User: What surface does this 75-residue minibinder cover on its target, a DUF2093 domain-containing protein from Alphaproteobacteria?

Target: MNMHTPSTPLPGQAILHYGDGDYTVMRPGKFVICAISGKQVPLEALKYWNPRTQEAFAGPEEALQRWKSLPPLSAKG

Starting binder: SRLRARAAEVVAILRKDPNYGDKVNDDEIQLTNGILMVFALKGAPAKPKDPLLGYPVRTYVDKDNTVLIVVDVKQ

In silico complex, binder last:
Amino acid sequence: MNMHTPSTPLPGQAILHYGDGDYTVMRPGKFVICAISGKQVPLEALKYWNPRTQEAFAGPEEALQRWKSLPPLSAKG
Amino acid sequence: SRLRARAAEVVAILRKDPNYGDKVNDDEIQLTNGILMVFALKGAPAKPKDPLLGYPVRTYVDKDNTVLIVVDVKQ
């Protein structure tokens, strides 16, 4: 169980469901928290997330760091 | 969808590029909010010769020489 995210949203923090190419808003807000750096990312600037882990990132370097730590998505068969 | 189609066109171009070609696979490609991310390429910091259909492109290389190509296909 991954416990890196806060259990209680901050005032103004949105909760999103991240999909391939888009996200949906589950709880309205102004920002999300980068799962790597802890920085607030305004929804207007949000460009990087991982649908598998449901994590948002402040930038591409954080997304790359998370990607490297995950098991490959390659077909297992 | 339009963004998925645009991303597919960019990937096709990358597959033809000798610096990226056979290092691109579907499981190491991610499209999020109009941002196409292609992970784990060997090809170091050289950008493709031409713009990828005119979309903005950035390349990031980490300590392990893992390359991330970021293409904004939303524009």

Expert: It covers a target helix, from P60 to K68, and loops around G21, L46 to W49, and L73 and S74. All structures and binding outcomes here are computed predictions, not measurements.

User: The start is our first working design. Binder D62 packs against target K68 and forms a salt bridge with it. What would you expect D to L at position 62 to do to binding?

Expert: Probably weaken it. The variant has no reliable predicted pose, but leucine cannot pair with lysine's charge, which may explain the loss.

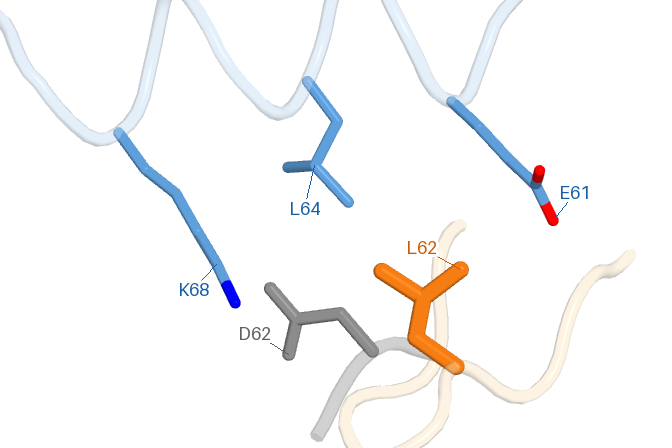
D to L at position 62, with the old side chain gray, the new one orange, and target E61, L64 and K68 blue. Only one of the repeated predictions is pictured each time, with dashes for its possible hydrogen bonds; the text counts only contacts that most of the models share.

User: Binder N33 hydrogen-bonds to the target's L46 backbone and touches W49. Should N to I at position 33 bind worse than the working design?

Expert: Yes, it is predicted to bind worse. Its placement is uncertain, though isoleucine lacks the amide that likely suits this exposed backbone.

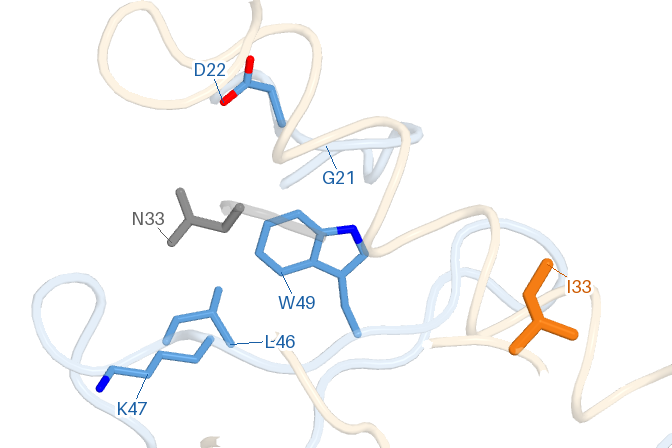
N to I at position 33, overlaid on the earlier pose, with target G21, D22, L46, K47 and W49.

User: Next come A to E at position 12, T to A at position 32 and L to A at position 68. Binder A12 has no steady contact, T32 bonds to the target's K47 backbone and touches W49, and L68 meets target P60 and L64. True or false: this variant binds less tightly.

Expert: True, as predicted binding goes. No dependable pose emerges. The alanines may cost packing and a hydrogen bond, but this step cannot separate the mutations.

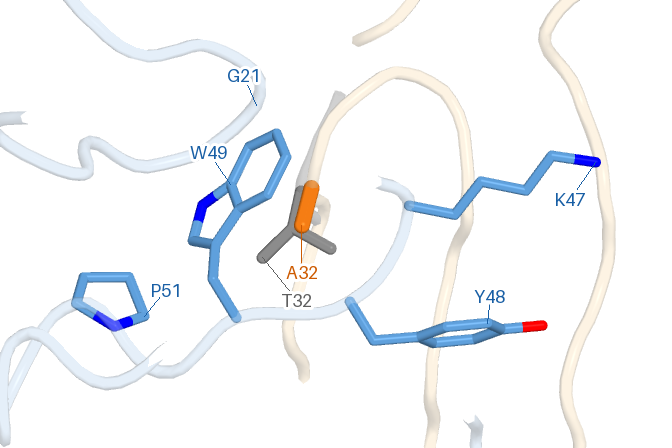
T to A at position 32, with target G21, K47, Y48, W49 and P51.

User: Binder E28 rests against target W67. What should E to D at position 28 do to binding?

Expert: Strengthen it, the prediction says, so this becomes the working design. D28 still rests on W67. The shorter acid may fit more comfortably, though the contacts don't explain the gain.

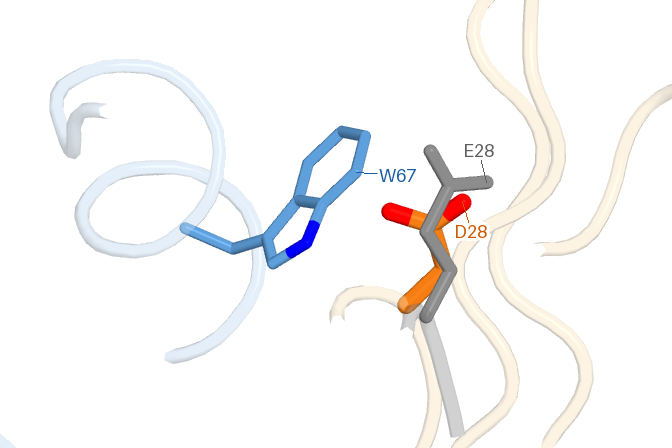
E to D at position 28, with target W67.

User: Binder L68 lies against target P60 and L64. Should L to I at position 68 bind worse?

Expert: Yes, modelled binding is worse, with no settled pose. Both residues are hydrophobic and equal in size, so the position of the branch probably matters.

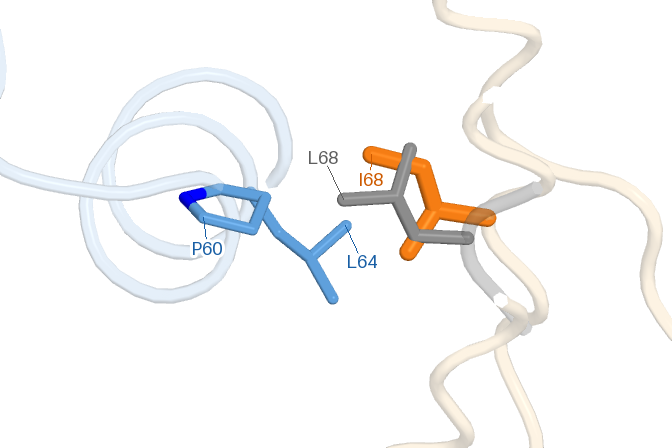
L to I at position 68, with target P60 and L64.

User: Consider F to V at position 39, D to Y at position 62 and D to Q at position 64. Binder F39 covers target A63, L64 and W67, both aspartates pair with target K68, and D62 also touches target L64. True or false: binding weakens.

Expert: True, and the predicted loss is large. The pose is unresolved, but reduced hydrophobic cover and lost charge pairing could both contribute.

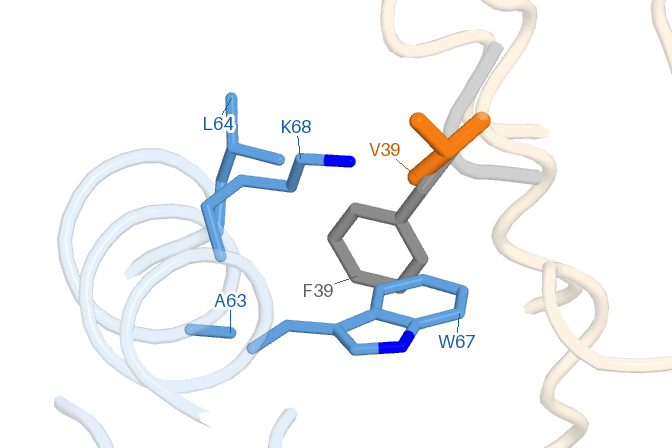
F to V at position 39, with target A63, L64, W67 and K68.

User: Binder L31 touches target G21 and bonds with it backbone to backbone, A40 has no steady contact, and T66 touches target W67. What do you expect from L to Y at position 31, A to G at position 40 and T to N at position 66?

Expert: Stronger predicted binding, and all three join the working design. Y31 and N66 keep the earlier contacts, while G40 grazes target W67. Such similar contacts identify neither a cause nor a responsible mutation.

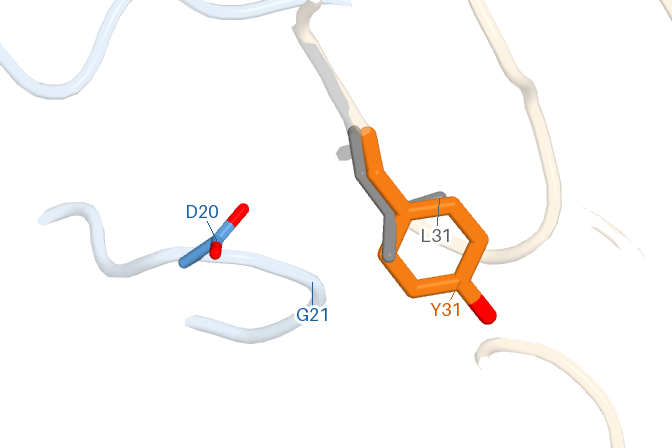
L to Y at position 31, with target D20 and G21.

User: Binder T32, on the first strand, bonds to the target's K47 backbone and touches W49. Should T to W at position 32 bind worse?

Expert: Yes, far worse in the prediction, with no trustworthy pose. Tryptophan removes the hydroxyl and is probably too bulky against this target loop.

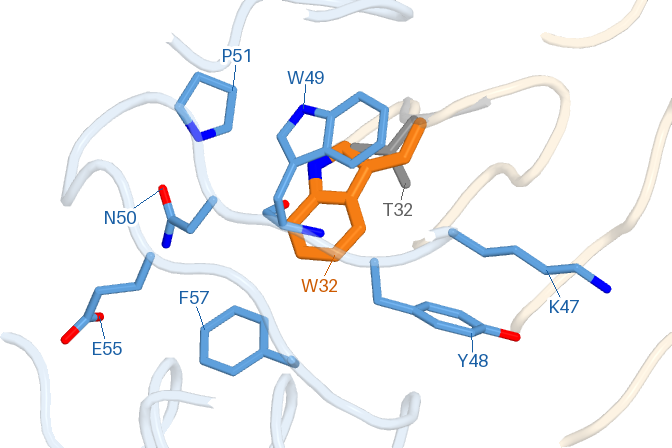
T to W at position 32, overlaid on the earlier pose, with target K47, Y48, W49, N50, P51, E55 and F57.

User: Binder Y60, on the third strand, contacts target P60 and E61. True or false: Y to V at position 60 loosens binding.

Expert: False; computed binding is far tighter, and this becomes the working design. V60 keeps those contacts and adds target L64. Binder R58 now touches target P60 and forms a salt bridge with E61, while binder N66 leaves target W67. A compact hydrophobic residue that favors strands may let the sheet sit closer to the helix.

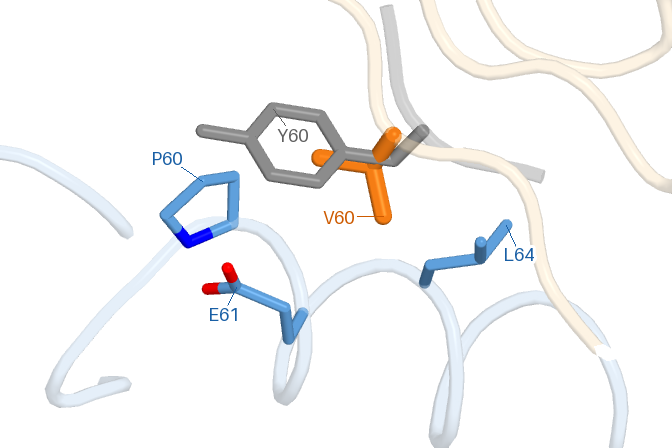
Y to V at position 60, with target P60, E61 and L64.

User: Binder D62 now touches target L64 as well as pairing with K68. What should D to L at position 62 do in this setting?

Expert: Greatly weaken predicted binding. The pose shifts, and L62 only brushes target E61 and L64. Binder Q30 gains contact with target W67, and binder Y31 touches and hydrogen-bonds to target D20, but binder D27 and D28 lose target L73 and W67, respectively. The salt bridge may help hold the binder in register.

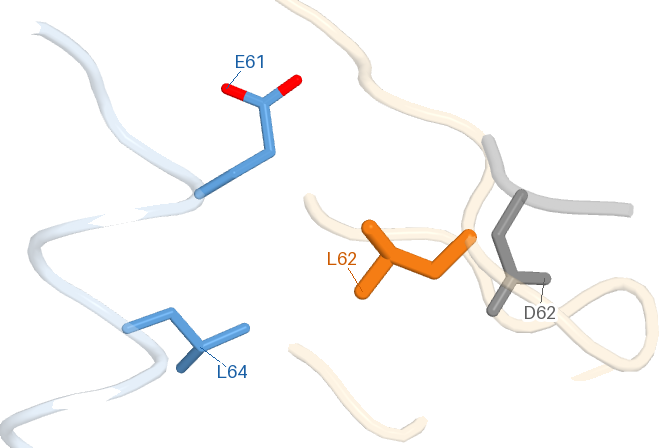
D to L at position 62, with the old binder overlaid on the new pose, beside target E61 and L64.

User: Take D to K at position 28, Q to G at position 30 and N to E at position 33. Binder D28 now hydrogen-bonds to target W67, Q30 skims target W49 and N50, and N33 bonds to the target's G21 and L46 backbones and touches W49. Should this bind worse?

Expert: Yes, it is expected to bind far worse, and it cannot be placed reliably. Charge reversal, glycine's flexibility or an acid facing backbone carbonyls could each be responsible.

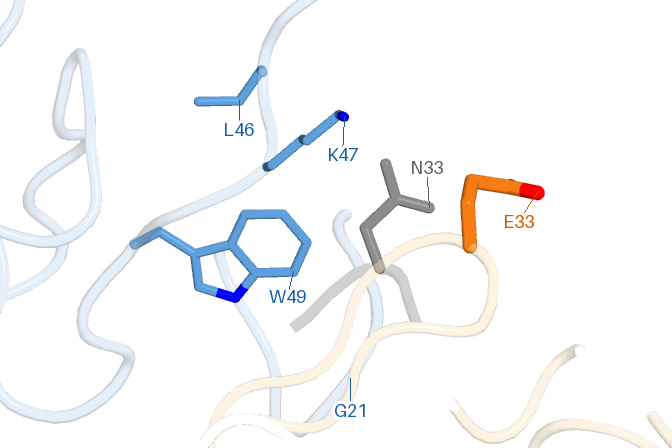
N to E at position 33, with target G21, L46, K47 and W49.

User: Binder F39 reaches from a loop onto target A63, L64 and W67. True or false: F to N at position 39 weakens binding.

Expert: True; predicted binding falls sharply, leaving no clear pose. A small polar amide is probably a poor substitute for a ring on this hydrophobic patch.

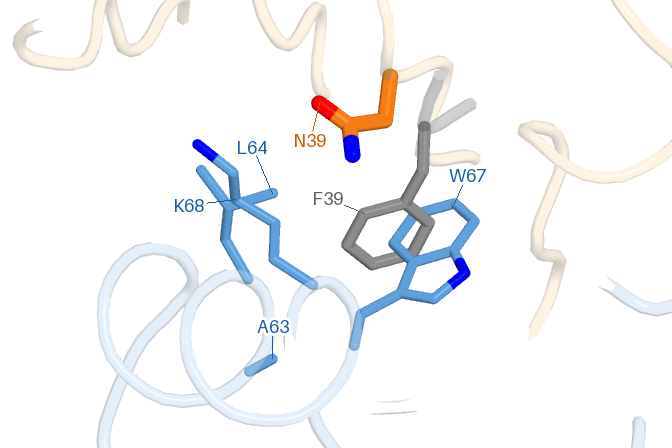
F to N at position 39, with target A63, L64, W67 and K68.

User: Binder V60 sits against target P60, E61 and L64. What should V to E at position 60 do?

Expert: Weaken modelled binding greatly. The binder adopts a different pose, where E60 forms a salt bridge with target K68. An acid likely suits neither the original nonpolar patch nor neighboring target E61.

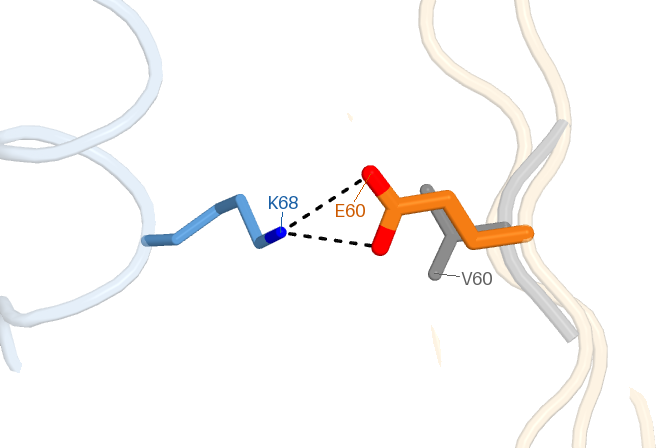
V to E at position 60, with the old binder overlaid on the new pose, beside target K68.

User: Now take D to N at position 28, N to R at position 33 and R to A at position 58. Binder D28 contacts target W67, N33 meets target G21, L46 and W49, and R58 meets target P60 and E61. Should this bind worse?

Expert: Yes, far worse by prediction, with its position undetermined. Losing the salt bridge from R58 or crowding position 33 could hurt, but no mutation is isolated here.

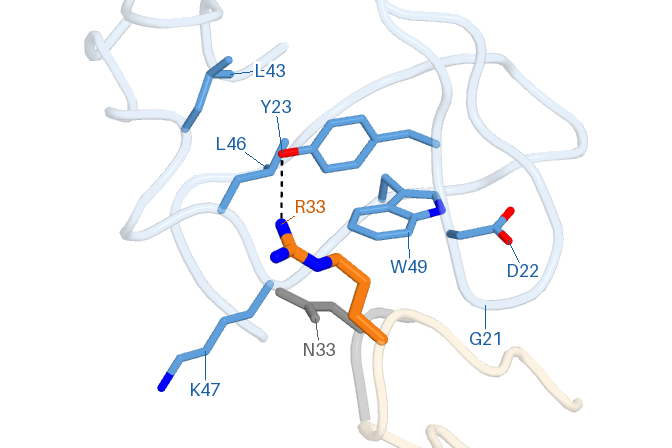
N to R at position 33, with target G21, D22, Y23, L43, L46, K47 and W49.

User: Binder Y31 lies against target G21, their backbones hydrogen-bonded. True or false: Y to R at position 31 binds less tightly.

Expert: True, by a large computed margin, and no convincing pose emerges. Arginine could make the same backbone bond, so the site may prefer the uncharged packing of leucine or tyrosine.

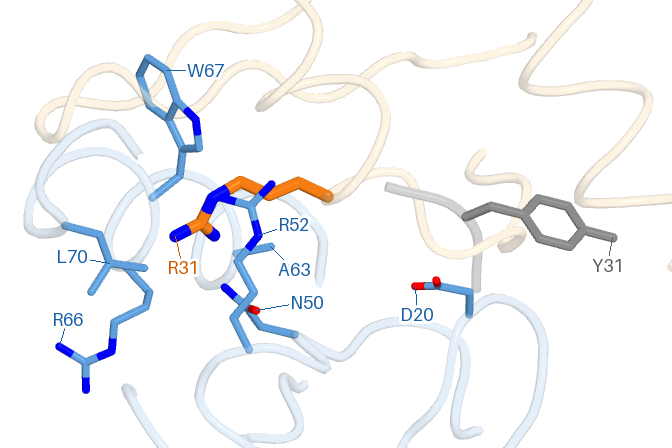
Y to R at position 31, overlaid on the earlier pose, with target D20, N50, R52, A63, R66, W67 and L70.

User: Binder L68, on the fourth strand, still meets target P60 and L64. What should L to A at position 68 do alone?

Expert: Weaken predicted binding. A68 hardly reaches target L64. Binder M37 gains target A63 and binder N66 gains target L64 and W67, while binder D62 loses its packing against target K68. These adjustments apparently cannot replace leucine's bulk.

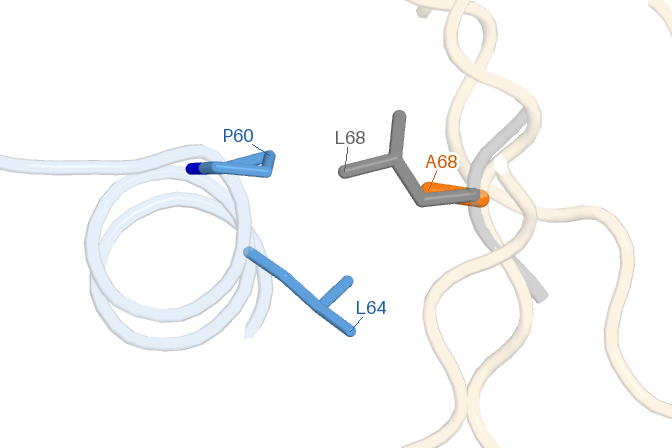
L to A at position 68, with target P60 and L64.

User: Consider R to S at position 4, D to S at position 27 and D to Y at position 64. Binder R4 touches target D20, D27 touches target L73 and hydrogen-bonds to S74, and D64 pairs with target K68. Should this bind worse?

Expert: Yes, predicted binding is far worse. Neither serine holds a steady contact, and Y64 merely grazes target K68. Binder D62 leaves target L64, and binder K63 no longer sits near the like charge of K68. The combined losses probably outweigh that relief.

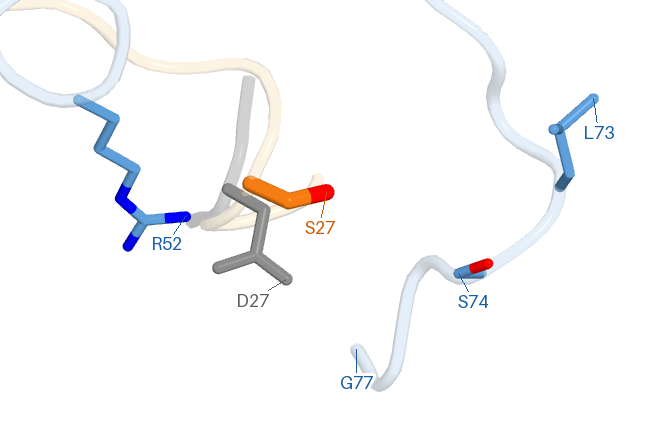
D to S at position 27, with target R52, L73, S74 and G77.

User: Binder D27 touches target L73 and bonds to the backbone and side chain of S74. True or false: D to L at position 27 weakens binding.

Expert: True, it is predicted to bind less tightly. L27 makes no lasting contact, probably because its side chain cannot accept those hydrogen bonds.

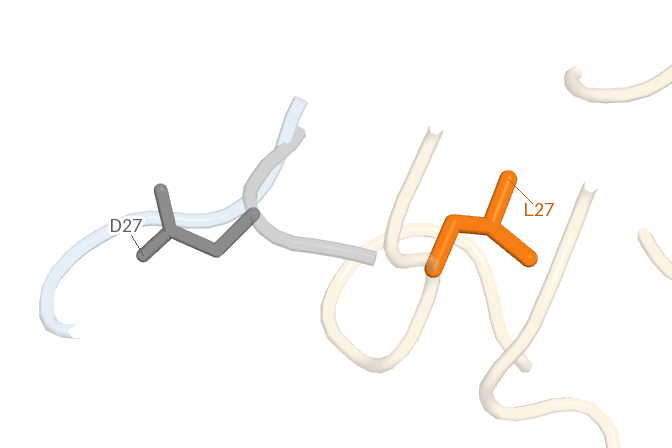
D to L at position 27, with the old binder overlaid on the new pose.

User: Which design ranks best overall?

Expert: The working design carrying E to D at position 28, L to Y at position 31, A to G at position 40, Y to V at position 60 and T to N at position 66. It is predicted to bind far better than the start, with a confidently modelled interface.

Its sequence: SRLRARAAEVVAILRKDPNYGDKVNDDDIQYTNGILMVFGLKGAPAKPKDPLLGYPVRTVVDKDNNVLIVVDVKQ

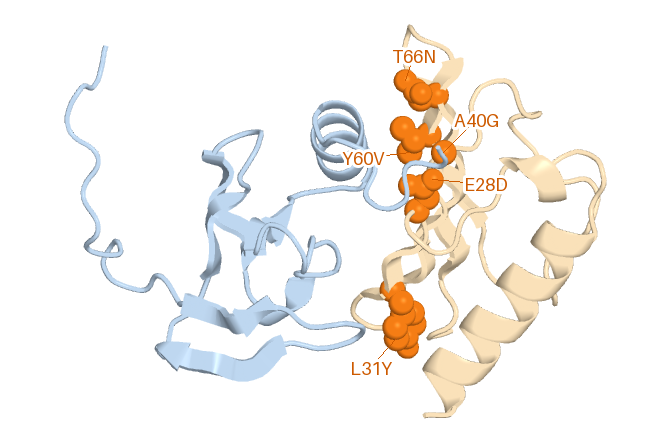
The final complex, with the target pale blue, the binder pale orange and side chains that differ from the start as orange spheres.

User: What does this target want from a binder?

Expert: The predictions favor well-fitted hydrophobic side chains against the target helix: compact valine at binder position 60, leucine at 68 and phenylalanine at 39. Complementary charges border them, with binder D62 and D64 facing target K68, and binder R58 facing target E61.

Along the target loops, they favor an uncharged packing residue at binder position 31 and small hydrogen-bonding residues at 27, 32 and 33. At binder position 28, aspartate is preferred to glutamate beside target W67. Binder I35 and M37 cover target Y48, though no step tests them.

They disfavor leucine in place of binder D27 or D62, arginine at 31, tryptophan at 32, isoleucine at 33, a small polar residue at 39, an acid or bulky tyrosine at 60, and a shorter or differently branched side chain at 68.